The surface covered by this binder runs from an exposed β-strand, across a largely hydrophobic stretch of helices, to a tryptophan-bearing loop, with charged residues along its margins. It belongs to a DUF2750 domain-containing protein from Acinetobacter. The binder is a 78-residue minibinder with one strand and three helices.

Target sequence: MDIQKERAAFELAYIASRKDCPLAKSDLLEYDGSYLVSRVNDSWNMWLHVKAHAVPEGFVLVPKESLKVALSWMDDDIDPWQMGGDSFAQLYEHKPILEKAMIEAAEVE

Starting binder sequence: SNSEYVVLPAPADAKKDSPEGVITLFLVLLLQMLLLIREGASEGERKAFLEKVRRTLGLRPEDAERMIRKFKERLAAR

Here is the predicted structure of the unmutated complex.
């Protein structure tokens, strides 16, 4: 993977996604090897993960941390229907992440 | 921060003949279960959901649990 080539492609896509914003380039300012805007750094990191993990048709990417939390429900020591408030809250924090991974892959544009 | 991803079959393509397909089907069913818990499902509704899990996966619940446990072990070994 050529990081400089990928960064250029990401920045073009970012500017295109902000087509009605003439100052979108200022969001791409960097300091000490990172973008100043946290949202842009998060998007760049996601861009790299997608490129590094080339997802074939018929597959989805699921964050490993969210998957581990979901699978803990099948632990022998945890009854799914007797879940305490803290265990439920932990799992519920990952619900939107899992929904996005599962539902977006199934949706038709 | 430090995120890793796992590649799984999409829900429309998931099949019960592999651990990865079982995991995808389980996640879809888990999301439905979270909705039932949020809405305060009765004991009867919970039992009906467990029967739906058995029908959908084509496995006994303990067989599904065993496949998920084996996948969790693979996940931890990485």
């Amino acid at each position: 993977m050529d990081i400089q080539k990928e960064r250029a492609a990401f920045e073009l896509a970012y500017i295109a996604s902000r087509k009605d914003c003439p100052l979108a380039k200022s969001d791409l300012l960097e300091y000490d090897g990172s973008y100043l805007v946290s949202r842009v750094n998060d998007s760049w990191n996601m861009w790299l993960h997608v490129k590094a993990h080339a997802v074939p048709e018929g597959f989805v990417l699921v964050p490993k941390e969210s998957l581990k939390v979901a699978l803990s429900w099948m632990d022998d020591d945890i009854d799914p229907w007797q879940m305490g408030g803290d265990s439920f809250a932990q799992l519920y924090e990952h619900k939107p992440i899992l929904e996005k991974a599962m539902i977006e892959a199934a949706e038709v544009e | 921060s430090n995120s890793e991803y796992v590649v799984l079959p999409a829900p429309a393509d998931a099949k019960k003949d592999s651990p990865e397909g079982v995991i995808t089907l389980f996640l879809v069913l888990l999301l439905q279960m979270l909705l039932l818990i949020r809405e305060g499902a009765s004991e009867g509704e919970r039992k009906a959901f467990l029967e739906k899990v058995r029908r959908t996966l084509g496995l006994r619940p303990e067989d599904a649990e065993r496949m998920i446990r084996k996948f969790k072990e693979r996940l931890a070994a990485r």

All structures and outcomes here are computed predictions, not measurements, and real binding may differ. Each round mutates the reference, meaning the best binder so far, and is judged against it. Mutations carry forward only when a variant becomes the new reference.

Problem 1. Binder Phe26, in the first helix, rests against target Leu71 and Met74. What does Phe26→Gln do?

Solution. It is predicted to destabilize the complex severely, so the starting design remains the reference. Glutamine replaces an aromatic ring with a smaller, polar amide, but the variant cannot be placed reliably on the target, leaving no contacts to explain the loss.

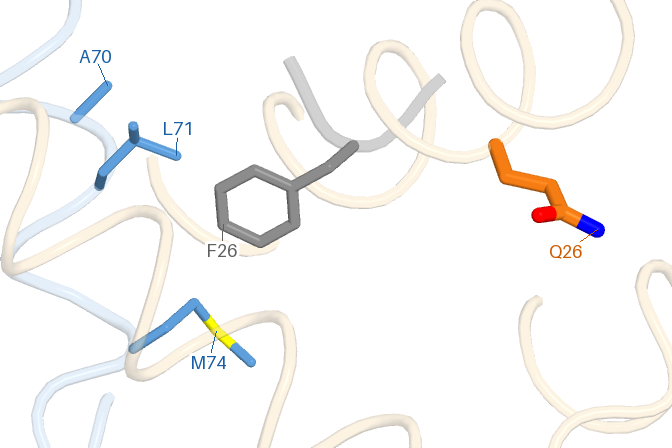
Phe26→Gln overlaid on the reference pose, with the old side chain gray, the new one orange, and target Ala70, Leu71 and Met74 blue. Only one of the repeated predictions is pictured each time, with dashes for its possible hydrogen bonds; a bond that most other predictions lack is treated as absent in the text.

Problem 2. Binder Leu35, also in the first helix, has no consistent partner on the target. How does Leu35→Asp fare?

Solution. The variant is a better predicted binder and becomes the reference. Asp35 forms a salt bridge with target Lys95, which probably outweighs both the nearby negative charge of target Glu99 and a lost contact between binder Leu75 and target Leu67.

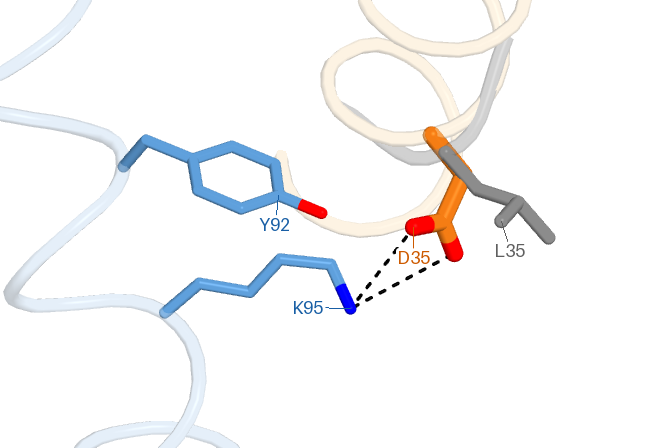
Leu35→Asp beside target Tyr92 and Lys95.

Problem 3. Binder Asp13, in a loop, grazes target Gly58. In the first helix, Leu31 meets target Lys95, Leu98 and Glu99, and Arg38 meets target Tyr92. Arg46, in the second, lies against target Trp81. What follows from Asp13→Lys/Leu31→Val/Arg38→Glu/Arg46→Ala?

Solution. The set is predicted to be tolerated, without gain, and the reference stands. Lys13 contacts target Gly58, and Glu38 adds a hydrogen bond to target Tyr92 and a salt bridge to target Lys95. However, Val31 no longer reaches that lysine, and binder Ala46 and Met33 both lose target Trp81. Gains and losses may cancel.

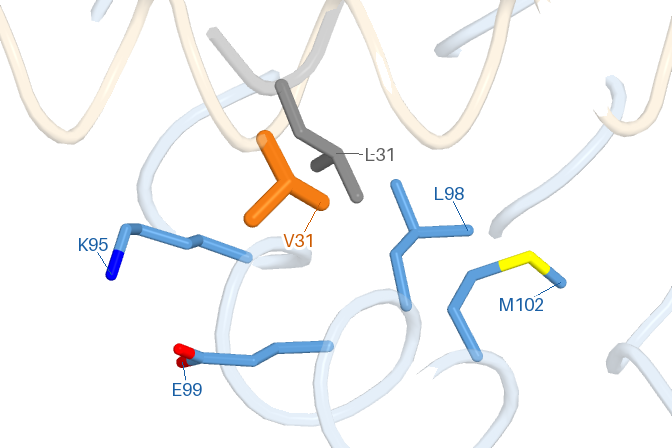
Leu31→Val among target Lys95, Leu98, Glu99 and Met102.

Problem 4. Binder Pro11, in the loop after the strand, touches target Met102. What is the effect of Pro11→Leu?

Solution. Predicted binding is essentially unchanged. Leu11 makes no lasting contact with the target, suggesting that the proline's contact contributes little.

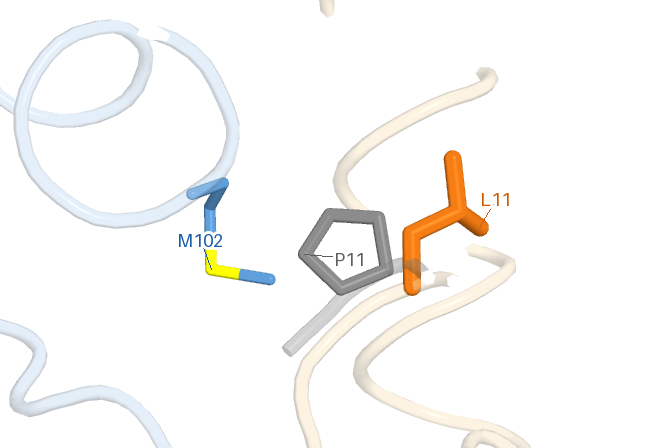
Pro11→Leu with target Met102.

Problem 5. Binder Leu8, in the strand, shares a backbone hydrogen bond with target Val60 and leans on target Val62. Along the first helix, Thr24 touches target Met102, Asp35 pairs with target Lys95, and Arg38 meets target Tyr92. How does Leu8→Val/Thr24→Phe/Asp35→Glu/Arg38→Asp compare?

Solution. This is a far poorer predicted binder, with no dependable bound arrangement, and it is dropped. Valine may leave a gap by the strand, or phenylalanine may crowd target Met102, but the round cannot assign blame to any one mutation.

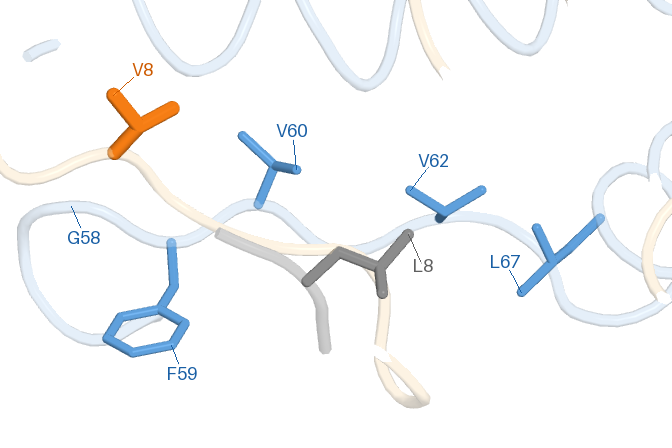
Leu8→Val overlaid on the reference pose, with target Gly58, Phe59, Val60, Val62 and Leu67.

Problem 6. Binder Leu8 lies along the target's strand, Met33 in the first helix contacts target Pro80 and Trp81, and Arg46 shares that tryptophan. The binder's last residue, Arg78, brushes target Lys64. What happens with Leu8→Phe/Met33→Asp/Arg46→Asp/Arg78→Pro?

Solution. The combination is predicted to be highly damaging and is discarded. No credible complex emerges. Two carboxylates beside the target's tryptophan could be costly to shield from water, and a bulky ring could disturb strand pairing, though neither effect is isolated.

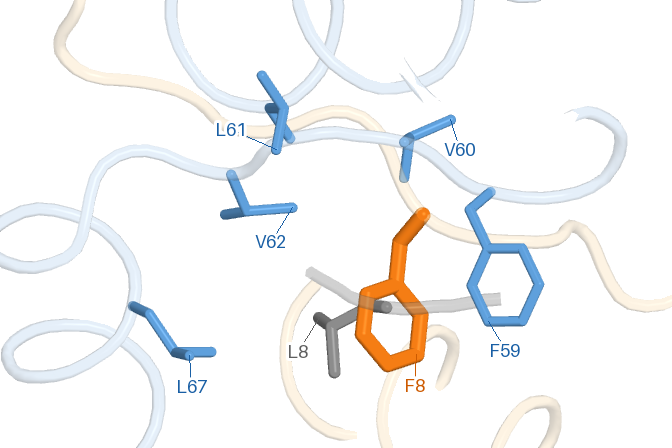
Leu8→Phe overlaid on the reference pose, with target Phe59, Val60, Leu61, Val62 and Leu67.

Problem 7. Binder Asp13 only just reaches target Gly58. What does Asp13→Ala do?

Solution. It is predicted to be tolerated and is not carried forward. Ala13 settles against target Gly58, binder Arg38 gains a hydrogen bond to target Tyr92, and binder Ile68 loses target Met74. The charge at this loop position appears dispensable.

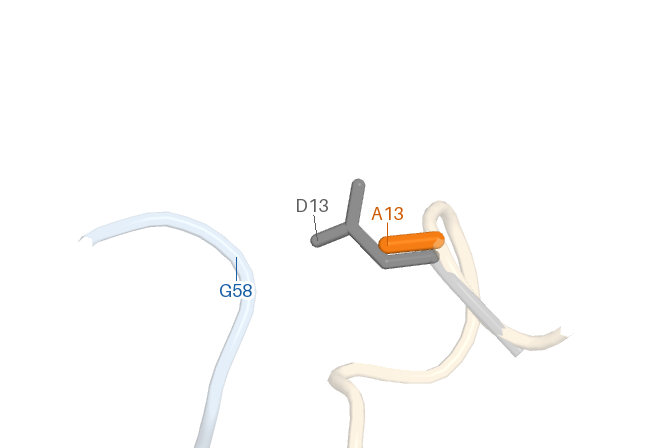
Asp13→Ala next to target Gly58.

Problem 8. Binder Arg46 lies against target Trp81. How does the complex respond to Arg46→Ser?

Solution. Its predicted stability stays about level. Ser46 still touches the tryptophan, which gains binder Glu43 as a neighbor and loses binder Met33. A long, positive side chain seems unnecessary here.

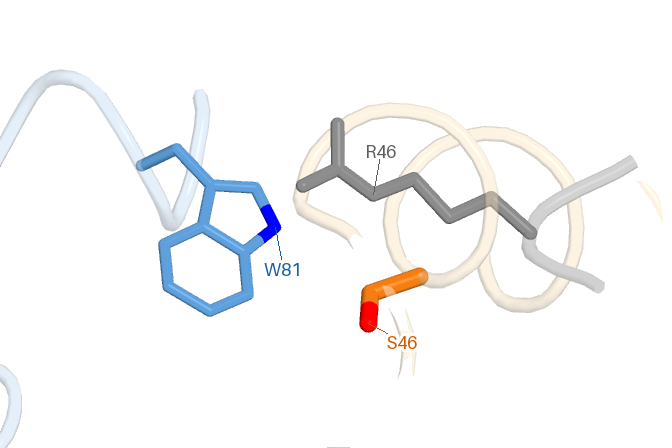
Arg46→Ser beside target Trp81.

Problem 9. Binder Leu34, in the first helix, sits among target Phe88, Leu91, Tyr92 and Lys95. What comes of Leu34→Arg?

Solution. The mutation is predicted to destabilize the complex greatly and is rejected. Arg34 loses target Leu91 and brings a positive charge close to target Lys95. Further along the helix, binder Phe26 loses target Leu71, and binder Leu27 loses target Met102. The likely cause is a charged group forced into a hydrophobic pocket whose rim repels it.

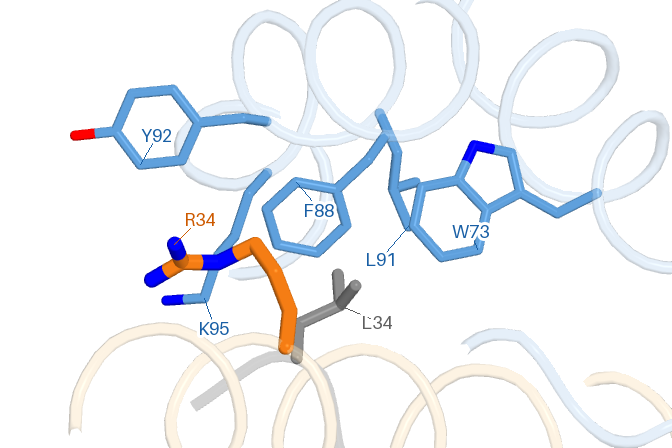
Leu34→Arg among target Trp73, Phe88, Leu91, Tyr92 and Lys95.

Problem 10. At the binder's two ends, Ser3 and Arg78 each skim target Lys64, while Asp13 grazes target Gly58 and Arg38 rests on target Tyr92. How does Ser3→Pro/Asp13→Glu/Arg38→Glu/Arg78→Gln fare?

Solution. It is a comparable predicted binder, so the reference is retained. Pro3 has no steady partner, Glu13 contacts target Gly58, and Gln78 stays marginal. Glu38 again bonds with target Tyr92 and Lys95, but binder Leu34 loses that tyrosine, perhaps offsetting the gain.

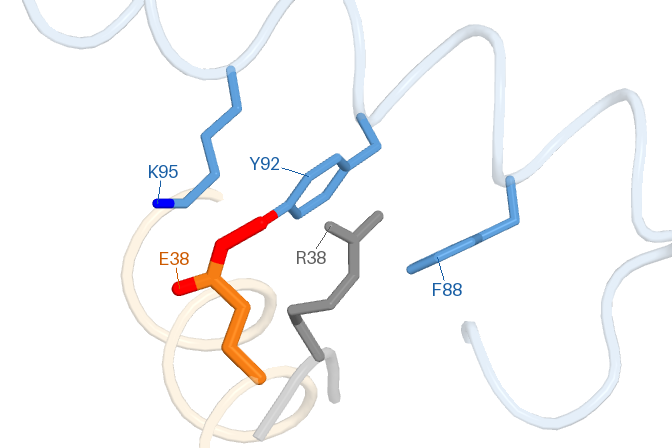
Arg38→Glu, from the combined variant, with target Phe88, Tyr92 and Lys95.

Problem 11. Binder Arg38 rests on target Tyr92. What does Arg38→Glu do alone?

Solution. It is predicted to be tolerated, with no net benefit. The hydrogen bond to target Tyr92 and salt bridge to target Lys95 recur. Binder Leu34 again loses the tyrosine, while binder Leu31 gains target Met102. A new ion pair may earn little because both charges give up favorable interactions with water.

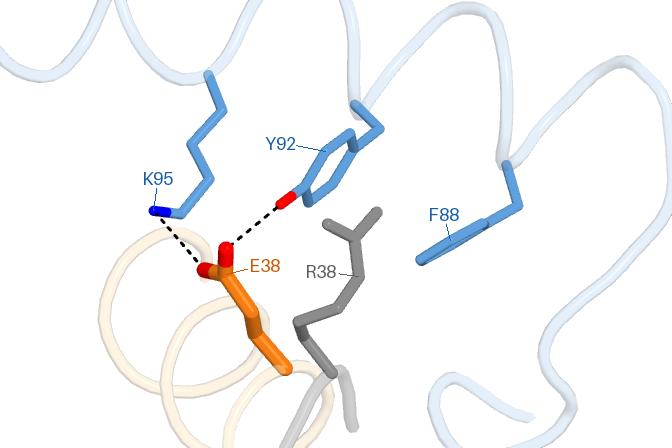
Arg38→Glu with target Phe88, Tyr92 and Lys95.

Problem 12. Binder Arg78 makes glancing contact with target Lys64. What follows from Arg78→Trp?

Solution. Predicted binding hardly moves, and the reference stands. Trp78 makes a backbone hydrogen bond with target Lys64, binder Asp35 bonds to target Tyr92, and binder Leu75 regains target Leu67. Chain ends are often mobile, which may limit the value of a bond there.

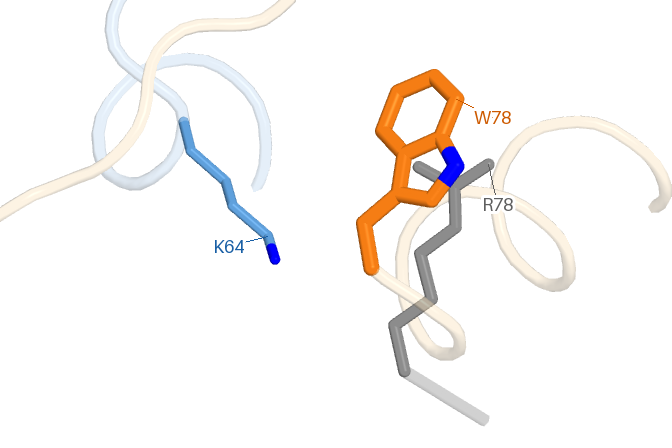
Arg78→Trp near target Lys64.

Problem 13. Binder Pro11 sits against target Met102. How does Pro11→Phe compare?

Solution. The mutation is predicted to be neutral. Phe11 finds no stable partner, and binder Ile23 and Phe26 lose touch with target Leu71. As with leucine, the larger side chain apparently has no pocket to fill.

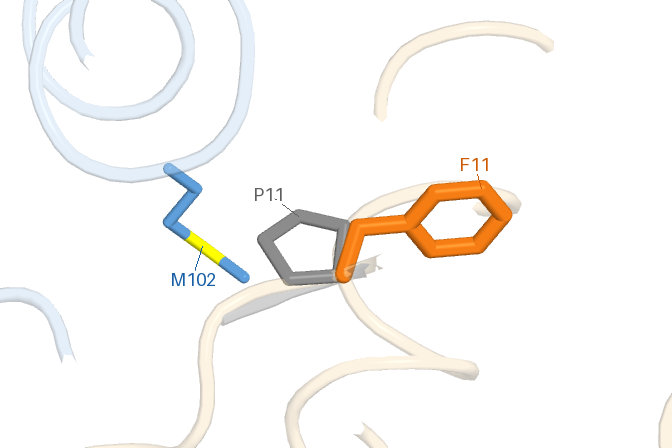
Pro11→Phe with target Met102.

Problem 14. Binder Asp13 lies at the fringe of target Gly58. What is the effect of Asp13→Tyr?

Solution. The variant is neither a better nor a poorer predicted binder. Tyr13 rests on target Gly58, binder Arg38 bonds to target Tyr92, and binder Leu75 reaches target Leu67. This loop position seems indifferent to size and charge.

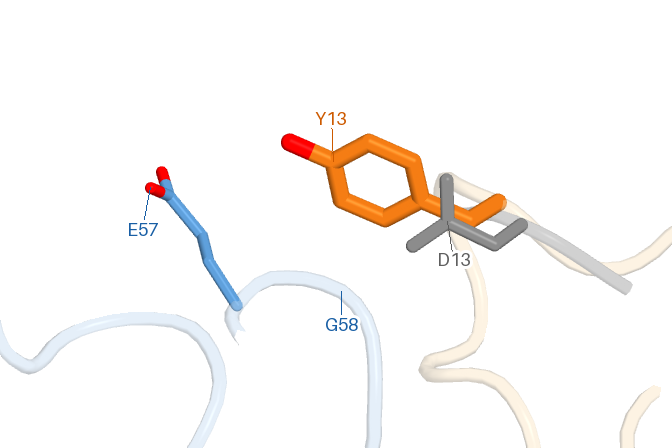
Asp13→Tyr beside target Glu57 and Gly58.

Problem 15. Binder Arg46 flanks target Trp81. What happens with Arg46→Ala by itself?

Solution. It is predicted to be tolerated, leaving the reference in place. Ala46 has no steady contact, binder Met33 loses target Pro80 and Trp81, and binder Phe26 loses target Leu71. Binder Arg38 also nears the like charge of target Lys95. The contacts do not explain why this costs so little.

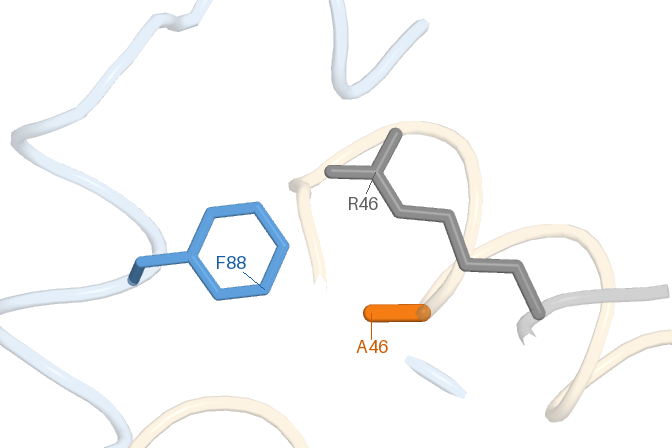
Arg46→Ala with target Phe88, the reference binder overlaid on the variant's pose.

Problem 16. Binder Arg38 lies against the ring of target Tyr92. What does Arg38→Val do?

Solution. The complex is predicted to be about as stable, and the mutation is not kept. Val38 preserves the tyrosine contact, binder Lys72 presses against target Asp75, and binder Leu30 loses target Trp73. Positive, negative and nonpolar side chains all serve here, so charge is probably not decisive.

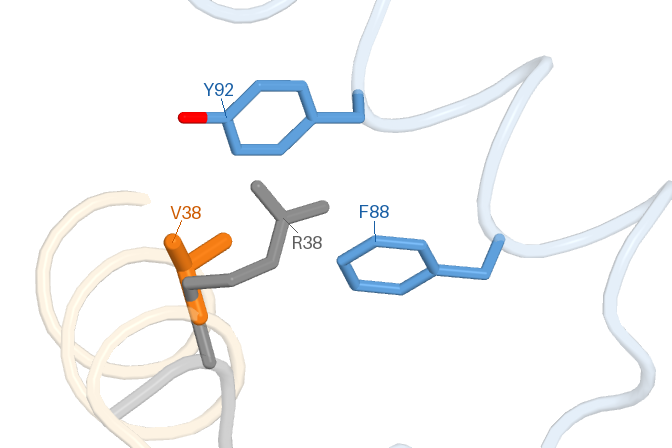
Arg38→Val beside target Phe88 and Tyr92.

Problem 17. Binder Glu4, just before the strand, shares a backbone hydrogen bond with target Lys64. Binder Asp13, Leu50 (second helix) and Arg78 lightly touch target Gly58, Trp81 and Lys64, respectively. How does Glu4→Pro/Asp13→Ala/Leu50→Lys/Arg78→Gln fare?

Solution. The set is predicted to be advantageous, and all four mutations join Asp35 in the new reference. Pro4 keeps the backbone bond, Ala13 meets target Gly58, and Gln78 remains marginal. Lys50 lies against target Trp81 and forms a salt bridge with target Asp79. Elsewhere, binder Ser3 gains a backbone hydrogen bond with target Lys64, while binder Phe26 loses target Leu71 and binder Lys72 loses its salt bridge to target Asp75.

Lysine plausibly suits its site by offering a hydrocarbon stem to the ring and a charged tip to the acid, and proline may stiffen the approach to the strand. Neither is tested alone, so the credit belongs to the set.

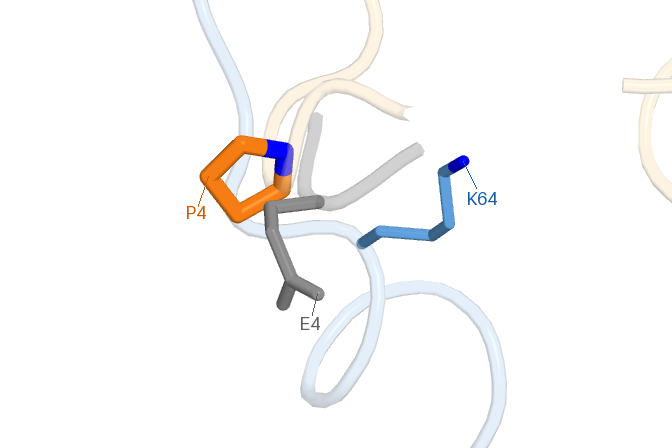
Glu4→Pro next to target Lys64.

Problem 18. In this reference, binder Phe26 contacts only target Met74. What comes of Phe26→Arg?

Solution. It is predicted to stabilize the complex and is carried forward. Arg26 keeps the methionine contact, and binder Lys72 recovers its salt bridge with target Asp75. Arginine's longer stem may supply packing that glutamine could not. Glutamine was tried in a different sequence background, however, so the comparison is imperfect.

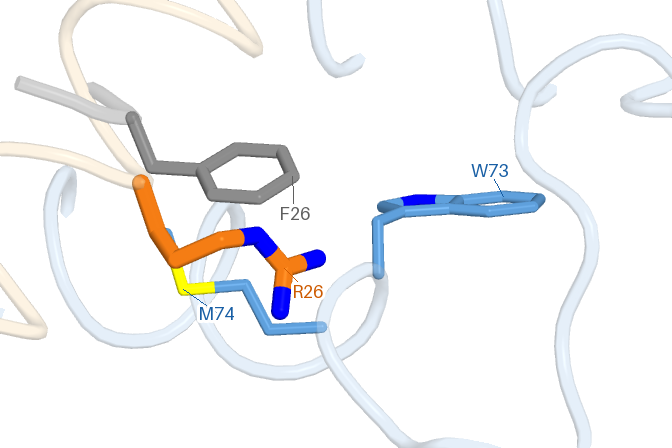
Phe26→Arg beside target Trp73 and Met74.

This last variant is the best overall and a far better predicted binder than the start, with a confidently modelled interface. It carries Glu4→Pro/Asp13→Ala/Phe26→Arg/Leu35→Asp/Leu50→Lys/Arg78→Gln.

Final binder sequence: SNSPYVVLPAPAAAKKDSPEGVITLRLVLLLQMLDLIREGASEGERKAFKEKVRRTLGLRPEDAERMIRKFKERLAAQ

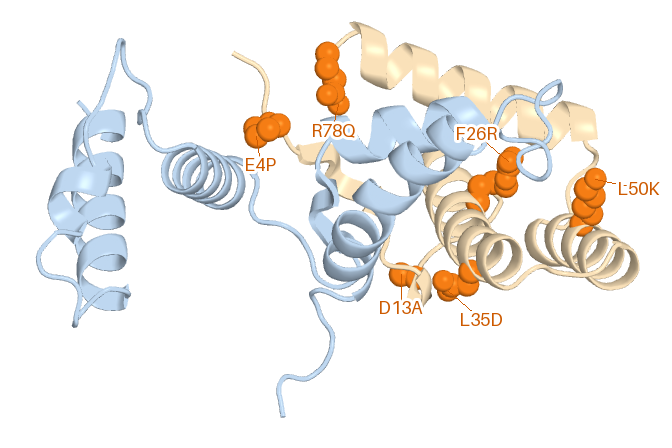
The whole final complex, with the target pale blue, the binder pale orange, and side chains that differ from the start as orange spheres.

The predictions favor a binder that combines backbone pairing with a hydrophobic helical face. Binder positions 4, 6, 8 and 10 hydrogen-bond to the backbone of target Lys64, Val62, Val60 and Gly58. Binder Leu27, Leu30, Leu31, Met33, Leu34 and Ile37 cover the surface around target Trp73, Trp81, Phe88, Leu91 and Leu98, while binder Phe71 covers target Leu67 and Leu71. Among these, only Leu34 is tested alone, and that result supports a nonpolar side chain.

Around this core, the predictions favor aspartate at binder position 35, facing target Lys95, and arginine at 26, against target Met74. Lysine at 50 and proline at 4 are favored as part of a group. Binder positions 11, 13, 38, 46 and 78 accept varied side chains, and extra contacts there need not improve predicted binding. The predictions argue against arginine at 34, against glutamine at 26 in the starting background, and against the combinations that replace binder Leu8 while adding bulk at 24 or aspartates at 33 and 46.